Researcher: The target is a MIP18 family-like domain-containing protein from the Bacteroidota/Chlorobiota group, possibly just one domain of it.

Target sequence: MERDFLRDGREADDLSELEDGMVQVMRTIYDPEIPVPIWDLGLIYGWTIEDAPEADGKDVTVKMTLTAPNCPAAETLPAEVEQGVNALEGVAHAKIDLVFVPSYSMEMLSDEARLTLGFM

The starting design is an 88-residue minibinder: SERLRRIRERLERLARRIVEALKRIEPEEAPAFERLLERARRGDAREALRAVAELFERLRELAEGSPDWASYALRYGYRYNRARRELQ

Structure prediction before any mutation:
């Protein structure tokens, strides 16, 4: 299973139970200075989910970014996502693919984030 | 009132953060940025809001096309928007 939220948007009505759990994890994780979850900031670009070759469960790779290339949160946000996803039932291994292409932009905010932050 | 004083103090802190960012981009204009910061320090909450608005607009003009702009807009714009709502 592969998701590309830049191409396909973040509103999907066919998420698996594991994928729903991943979104819920991402809704608990915040940038230190911005009072909305990283999911609503649009920091999660996508993911891949594959059967683990030597264990019960799934190997998950989450593609994500930061609000700027040298953001102070660079050491903490990827680790929080990795830890939260790795703790989900059915996940054998989680890893983060931290990317900066495409560059993060304000276009990636959800409508909920725009409303909460006062950009609407 | 105590509410308005707290809003003004937040706006002064925000103005200082924006001025530090502006000075890194355009250090030769630091005296102009400092004059706006002083207006935020000496004025009431409405005057502080106007000073922050001028500083943030200058930051947008200088940085909007750079990879740092989204970070500035999120961190500073959110706080400006909050203060503006609280003063309505």
């Amino acid at each position: 299973m592969e998701r590309d939220f830049l191409r396909d948007g973040r509103e999907a009505d066919d998420l698996s139970e594991l994928e729903d759990g991943m979104v819920q994890v991402m809704r608990t994780i915040y940038d230190p200075e911005i009072p909305v979850p990283i999911w609503d900031l649009g920091l999660i670009y996508g993911w891949t989910i594959e059967d683990a070759p030597e264990a019960d469960g799934k190997d998950v790779t989450v593609k994500m970014t930061l609000t700027a290339p040298n953001c102070p949160a660079a050491e903490t946000l990827p680790a929080e996502v990795e830890q939260g996803v790795n703790a989900l039932e059915g996940v054998a291994h989680a890893k983060i693919d931290l990317v900066f292409v495409p560059s993060y932009s304000m276009e990636m905010l959800s409508d909920e984030a725009r409303l909460t932050l006062g950009f609407m | 009132s105590e509410r308005l004083r707290r809003i003004r103090e937040r706006l002064e802190r925000l103005a200082r953060r924006i001025v530090e960012a502006l000075k890194r981009i355009e250090p030769e204009e630091a005296p102009a940025f400092e004059r706006l910061l002083e207006r935020a320090r000496r004025g009431d909450a409405r005057e502080a809001l106007r000073a922050v608005a001028e500083l943030f607009e200058r930051l947008r003009e200088l940085a909007e096309g750079s990879p740092d702009w989204a970070s500035y807009a999120l961190r500073y714009g959110y706080r400006y928007n909050r203060a503006r709502r609280e003063l309505q």

How does it sit?

Modeller: Every structure and outcome here is computed, not measured. The binder lays its fourth helix across a site made mostly of loops. Along that helix, A70 touches target Y104, S105 and M106, S71 meets target T67, and A73 meets target M106. Binder L74 nestles among target I34, L41, T67, Y104, M106 and L109. Further on, Y78 rests against target P35 and L117, and N81 hydrogen-bonds to the target backbone at L117 and G118. Binder R75 and, from helix 1, R17 form salt bridges with target E33.

Researcher: Each trial is compared with the parent, the best design so far. What does R17L do?

Modeller: The predicted effect is negative. Leucine has no charge to pair with target E33, and it finds no lasting contact to replace the salt bridge.

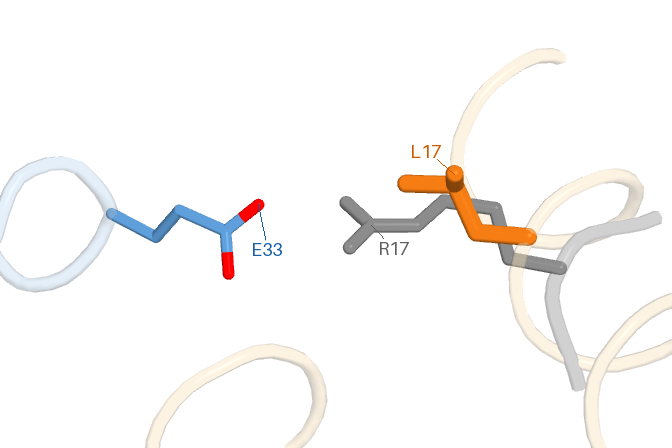
R17L beside target E33, with the old side chain gray, the new one orange and target residues blue. Dashes in these pictures mark polar contacts in a single prediction; the description keeps to bonds found in a majority of the models.

Researcher: And R79N, on helix 4?

Modeller: It is predicted to bind more weakly. Arginine only grazes target E33, but the shorter, neutral asparagine loses even that, and binder N81 drops its hydrogen bond to target L117. A positive charge near the glutamate may matter even without close contact.

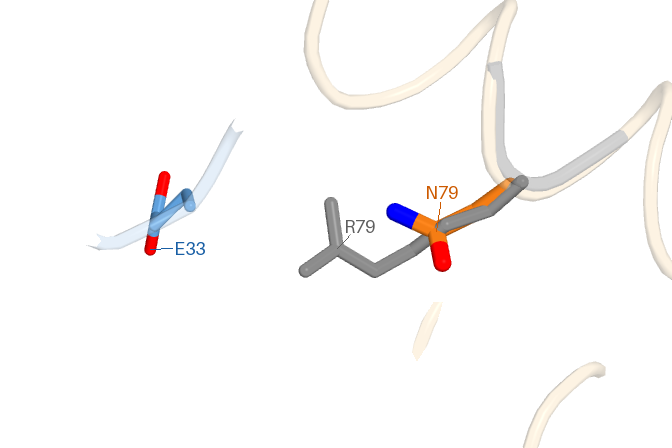
R79N with target E33.

Researcher: What about Y78L?

Modeller: The calculation strongly disfavors it. Leucine touches target I34 instead of P35 and L117, and binder N81 loses contacts with target L117 and G118. A broad ring seems needed to span this patch.

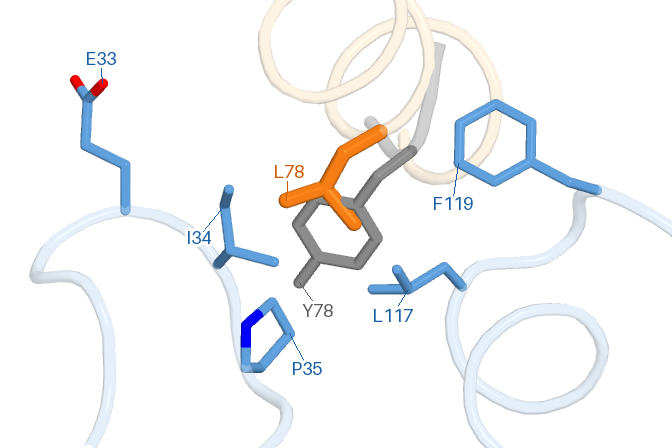
Y78L among target E33, I34, P35, L117 and F119.

Researcher: How does N81Q fare?

Modeller: Its predicted effect is negative. Glutamine keeps the amide but only brushes target G118, without the backbone hydrogen bonds, and binder A70 leaves target M106. The extra carbon probably puts the amide out of register.

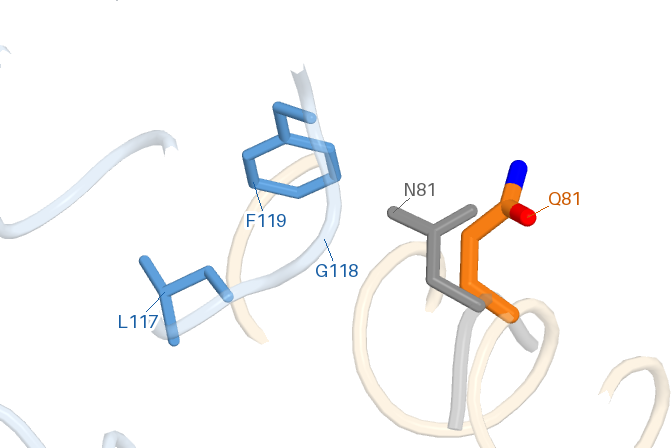
N81Q near target L117, G118 and F119.

Researcher: What happens with R79Y?

Modeller: That variant is predicted to bind much more weakly. Tyrosine turns a glancing contact with target E33 into a backbone hydrogen bond, so the contacts don't explain the drop. Losing the charge may contribute.

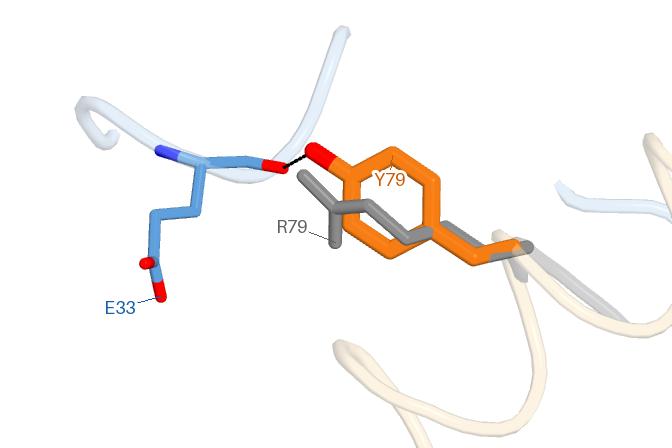
R79Y beside target E33.

Researcher: And L74H?

Modeller: The predicted effect is strongly negative, and the binder can no longer be placed reliably. Leucine sits in a largely hydrophobic pocket of the target, where a polar ring would probably be costly to bury.

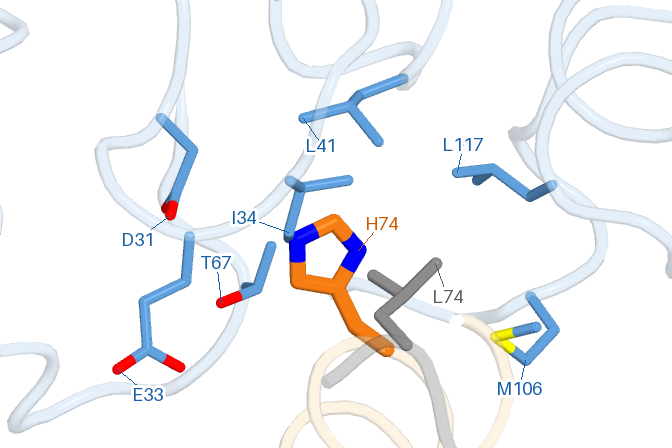
L74H laid onto the parent's pose, with target D31, E33, I34, L41, T67, M106 and L117.

Researcher: What about L74F?

Modeller: It is heavily disfavored by the calculation, again with an uncertain pose. Phenylalanine is hydrophobic, so the likely problem is fitting a larger, rigid ring into leucine's space.

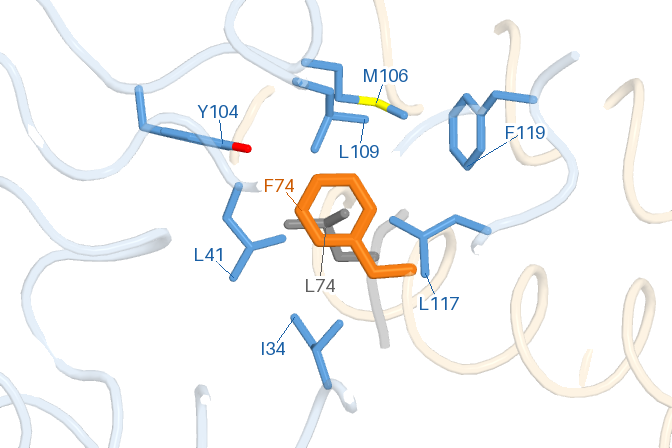
L74F among target I34, L41, Y104, M106, L109, L117 and F119.

Researcher: How does A70V do?

Modeller: It is predicted to bind far more weakly. Valine keeps target Y104 but loses S105 and M106, while binder S71, A73 and L74 lose target T67, M106 and L41, respectively. The branched side chain may wedge this end of the helix away.

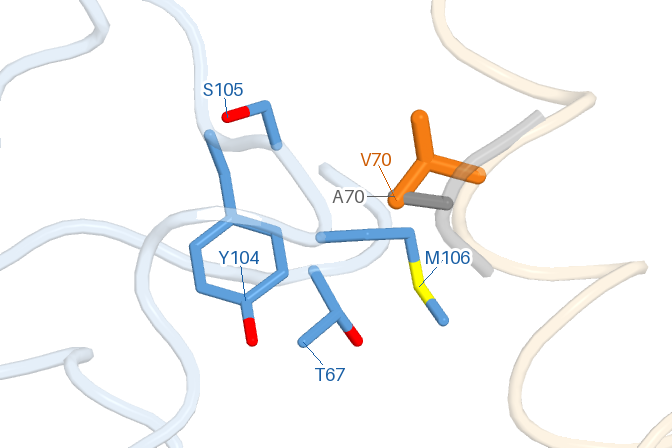
A70V with target T67, Y104, S105 and M106.

Researcher: And L74T?

Modeller: The predicted effect is strongly negative, with no dependable pose. Threonine is smaller and polar, and probably underfills the pocket. Together, the variants here suggest that both shape and hydrophobicity count.

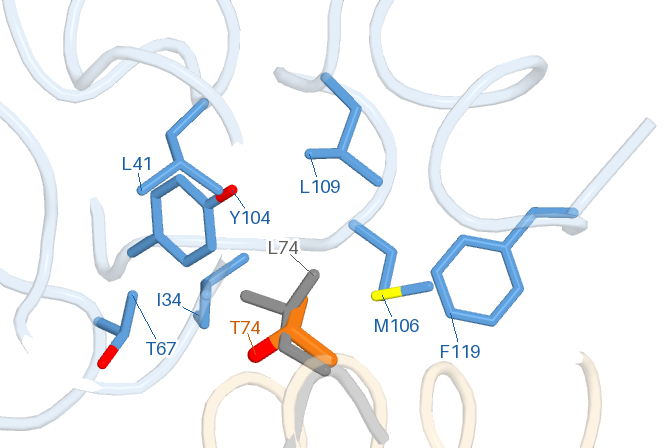
L74T among target I34, L41, T67, Y104, M106, L109 and F119.

Researcher: What does G77Y do on helix 4?

Modeller: The calculation disfavors it. Tyrosine lies against target F119, which glycine only skims, but binder N81 loses its bond to target L117 and its packing against G118. The added bulk may displace that neighbour.

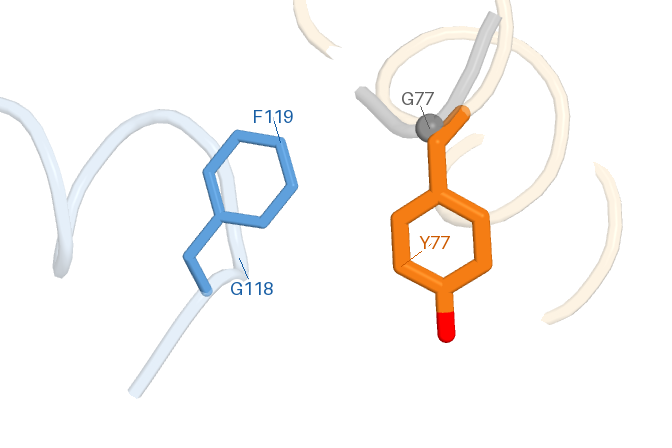
G77Y near target G118 and F119.

Researcher: What about A73Q?

Modeller: It is predicted to bind more tightly and becomes the parent. Glutamine still touches target M106, perhaps covering more of it, and binder Y78 gains target F119. N81 loses the same contacts as with G77Y, so that loss alone doesn't decide an outcome.

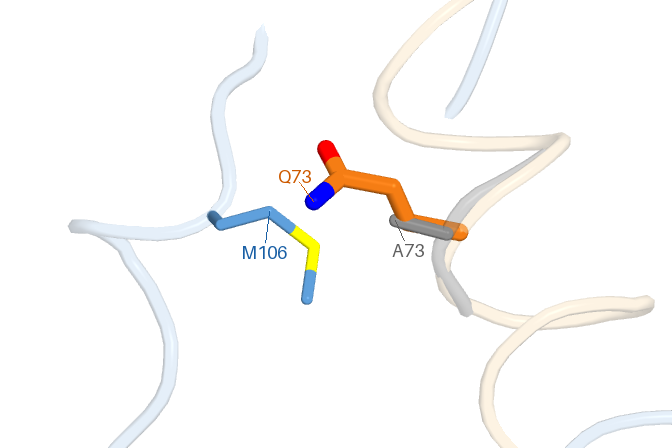
A73Q beside target M106.

Researcher: With Q73 in place, how does R17Y fare?

Modeller: The predicted effect is negative. The salt bridge to target E33 goes, and binder A70 slips off target M106. Binder R75 and N81 regain packing against target E33 and G118, apparently too little to compensate. As with leucine, the missing charge is the likely cause.

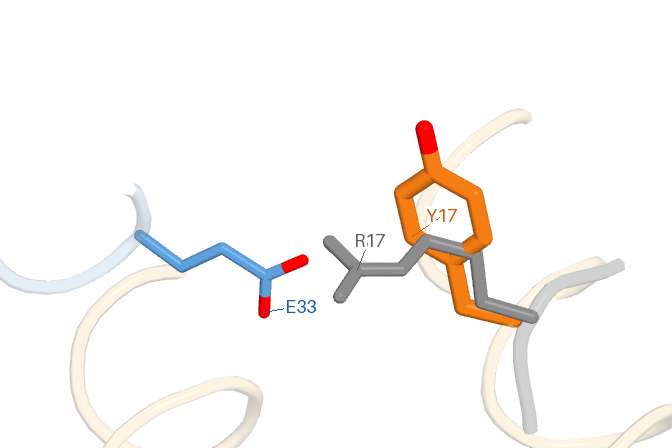
R17Y with target E33.

Researcher: And R85L, near the end of helix 4?

Modeller: It is predicted to bind more weakly. Arginine only just reaches target G118, and leucine makes no stable contact. That explains little, though positive charge may suit this acidic target from a distance.

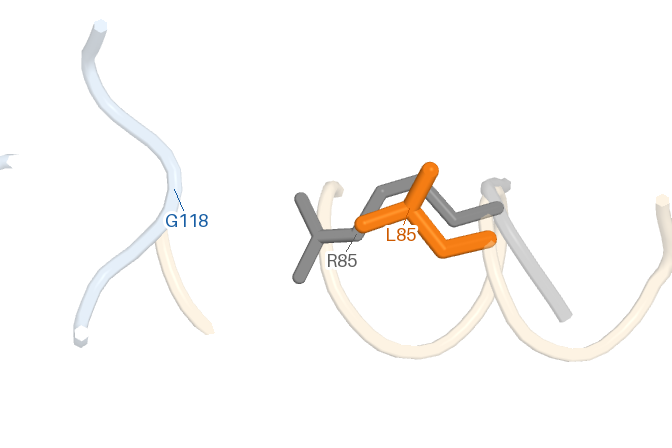
R85L near target G118.

Researcher: What happens with R79I?

Modeller: The calculation disfavors it. In this parent, R79 hydrogen-bonds to the backbone of target E33, which isoleucine's side chain cannot do. Binder R75 gains target I34, while A70 loses target M106. Every replacement tried at 79 removes the charge, a plausible shared cause.

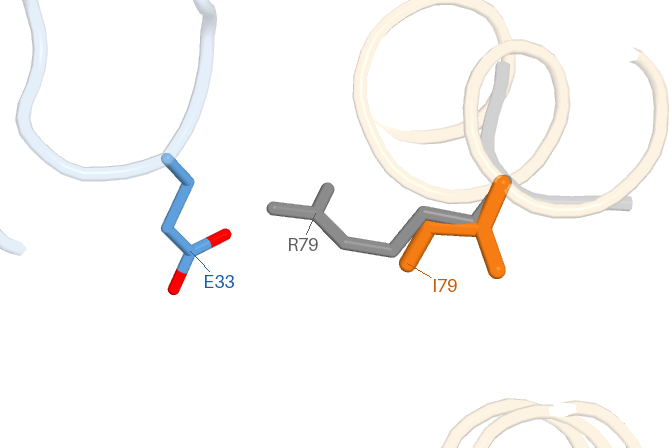
R79I beside target E33.

Researcher: What does A70V do in this parent?

Modeller: Its predicted effect is strongly negative here too. Valine now keeps all of alanine's partners, and binder R75 gains target I34. Yet binder Q73, L74 and Y78 lose target M106, L41 and F119, respectively, again suggesting a shifted helix.

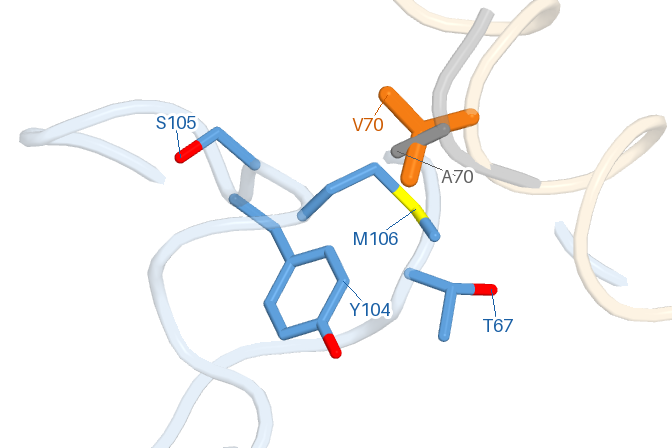
A70V in the Q73 parent, with target T67, Y104, S105 and M106.

Researcher: And A70P?

Modeller: The predicted effect is about neutral, and the parent stays. Proline retains only target Y104, so the contacts don't explain why it differs from valine. Its compact ring may simply fit near the start of the helix, where proline is often tolerated.

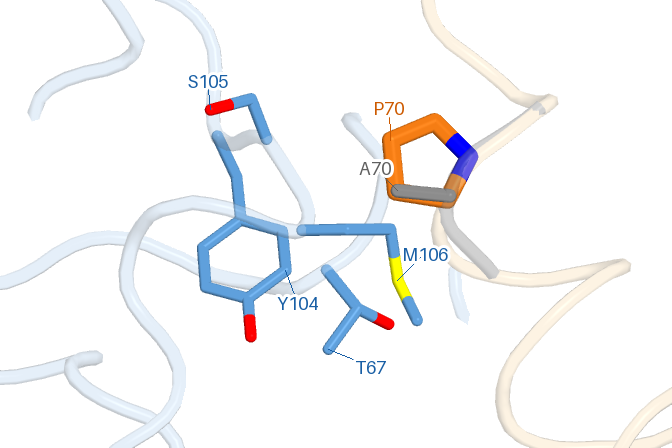
A70P with target T67, Y104, S105 and M106.

Researcher: What about A70W?

Modeller: It is predicted to bind much more weakly, and its placement is uncertain. The space alanine occupies against target Y104, S105 and M106 probably cannot hold an indole.

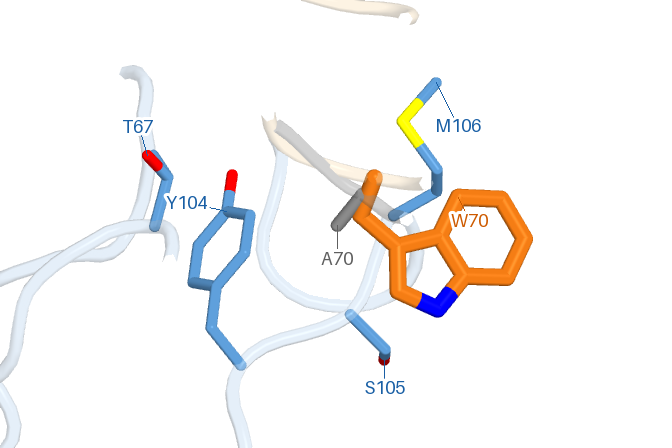
A70W against target T67, Y104, S105 and M106.

Researcher: How does Y78W fare?

Modeller: The calculation favors it, and it becomes the parent. Tryptophan keeps target P35 and L117, gives up F119 and hydrogen-bonds to the E33 backbone, presumably through its ring NH. Binder R79 gains a salt bridge to target E33, while R75 trades its own for packing there. Binder N81 recovers its bond to target L117, and A70 loses target M106. The indole seems to supply both breadth and a well-placed donor.

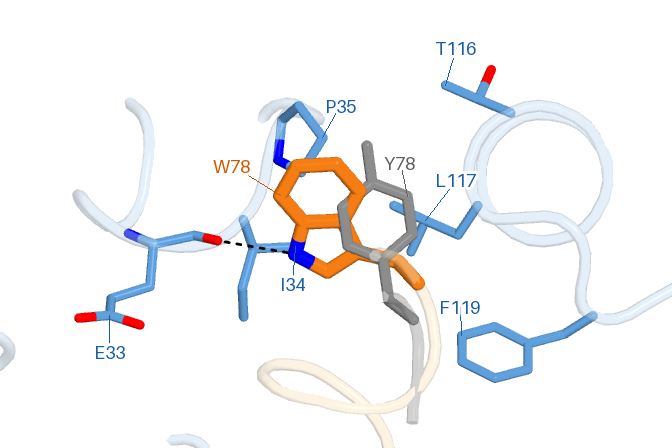
Y78W among target E33, I34, P35, T116, L117 and F119.

Researcher: Which design is best overall?

Modeller: The one carrying A73Q and Y78W. It is predicted to bind much more tightly than the start, with a confidently modelled interface where binder P67 also meets target P69.

Final sequence: SERLRRIRERLERLARRIVEALKRIEPEEAPAFERLLERARRGDAREALRAVAELFERLRELAEGSPDWASYQLRYGWRYNRARRELQ

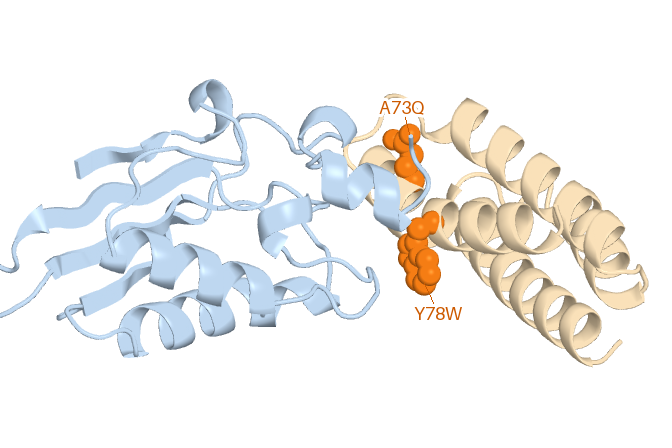
The final complex, with the target pale blue, the binder pale orange and the changed side chains as orange spheres.

Researcher: So what does this target want from a binder?

Modeller: The predictions favor a helix anchored by leucine at 74 in the hydrophobic pocket and a broad aromatic at 78, preferably tryptophan, over target P35 and L117. They favor glutamine over alanine at 73 beside target M106, asparagine at 81 for the target backbone at L117 and G118, and alanine or proline at 70. Arginine is preferred at 17 and 79 around target E33, and at 85. Avoid neutralizing those arginines, changing the leucine's shape or polarity, lengthening 81, shrinking 78, or crowding 70 and 77.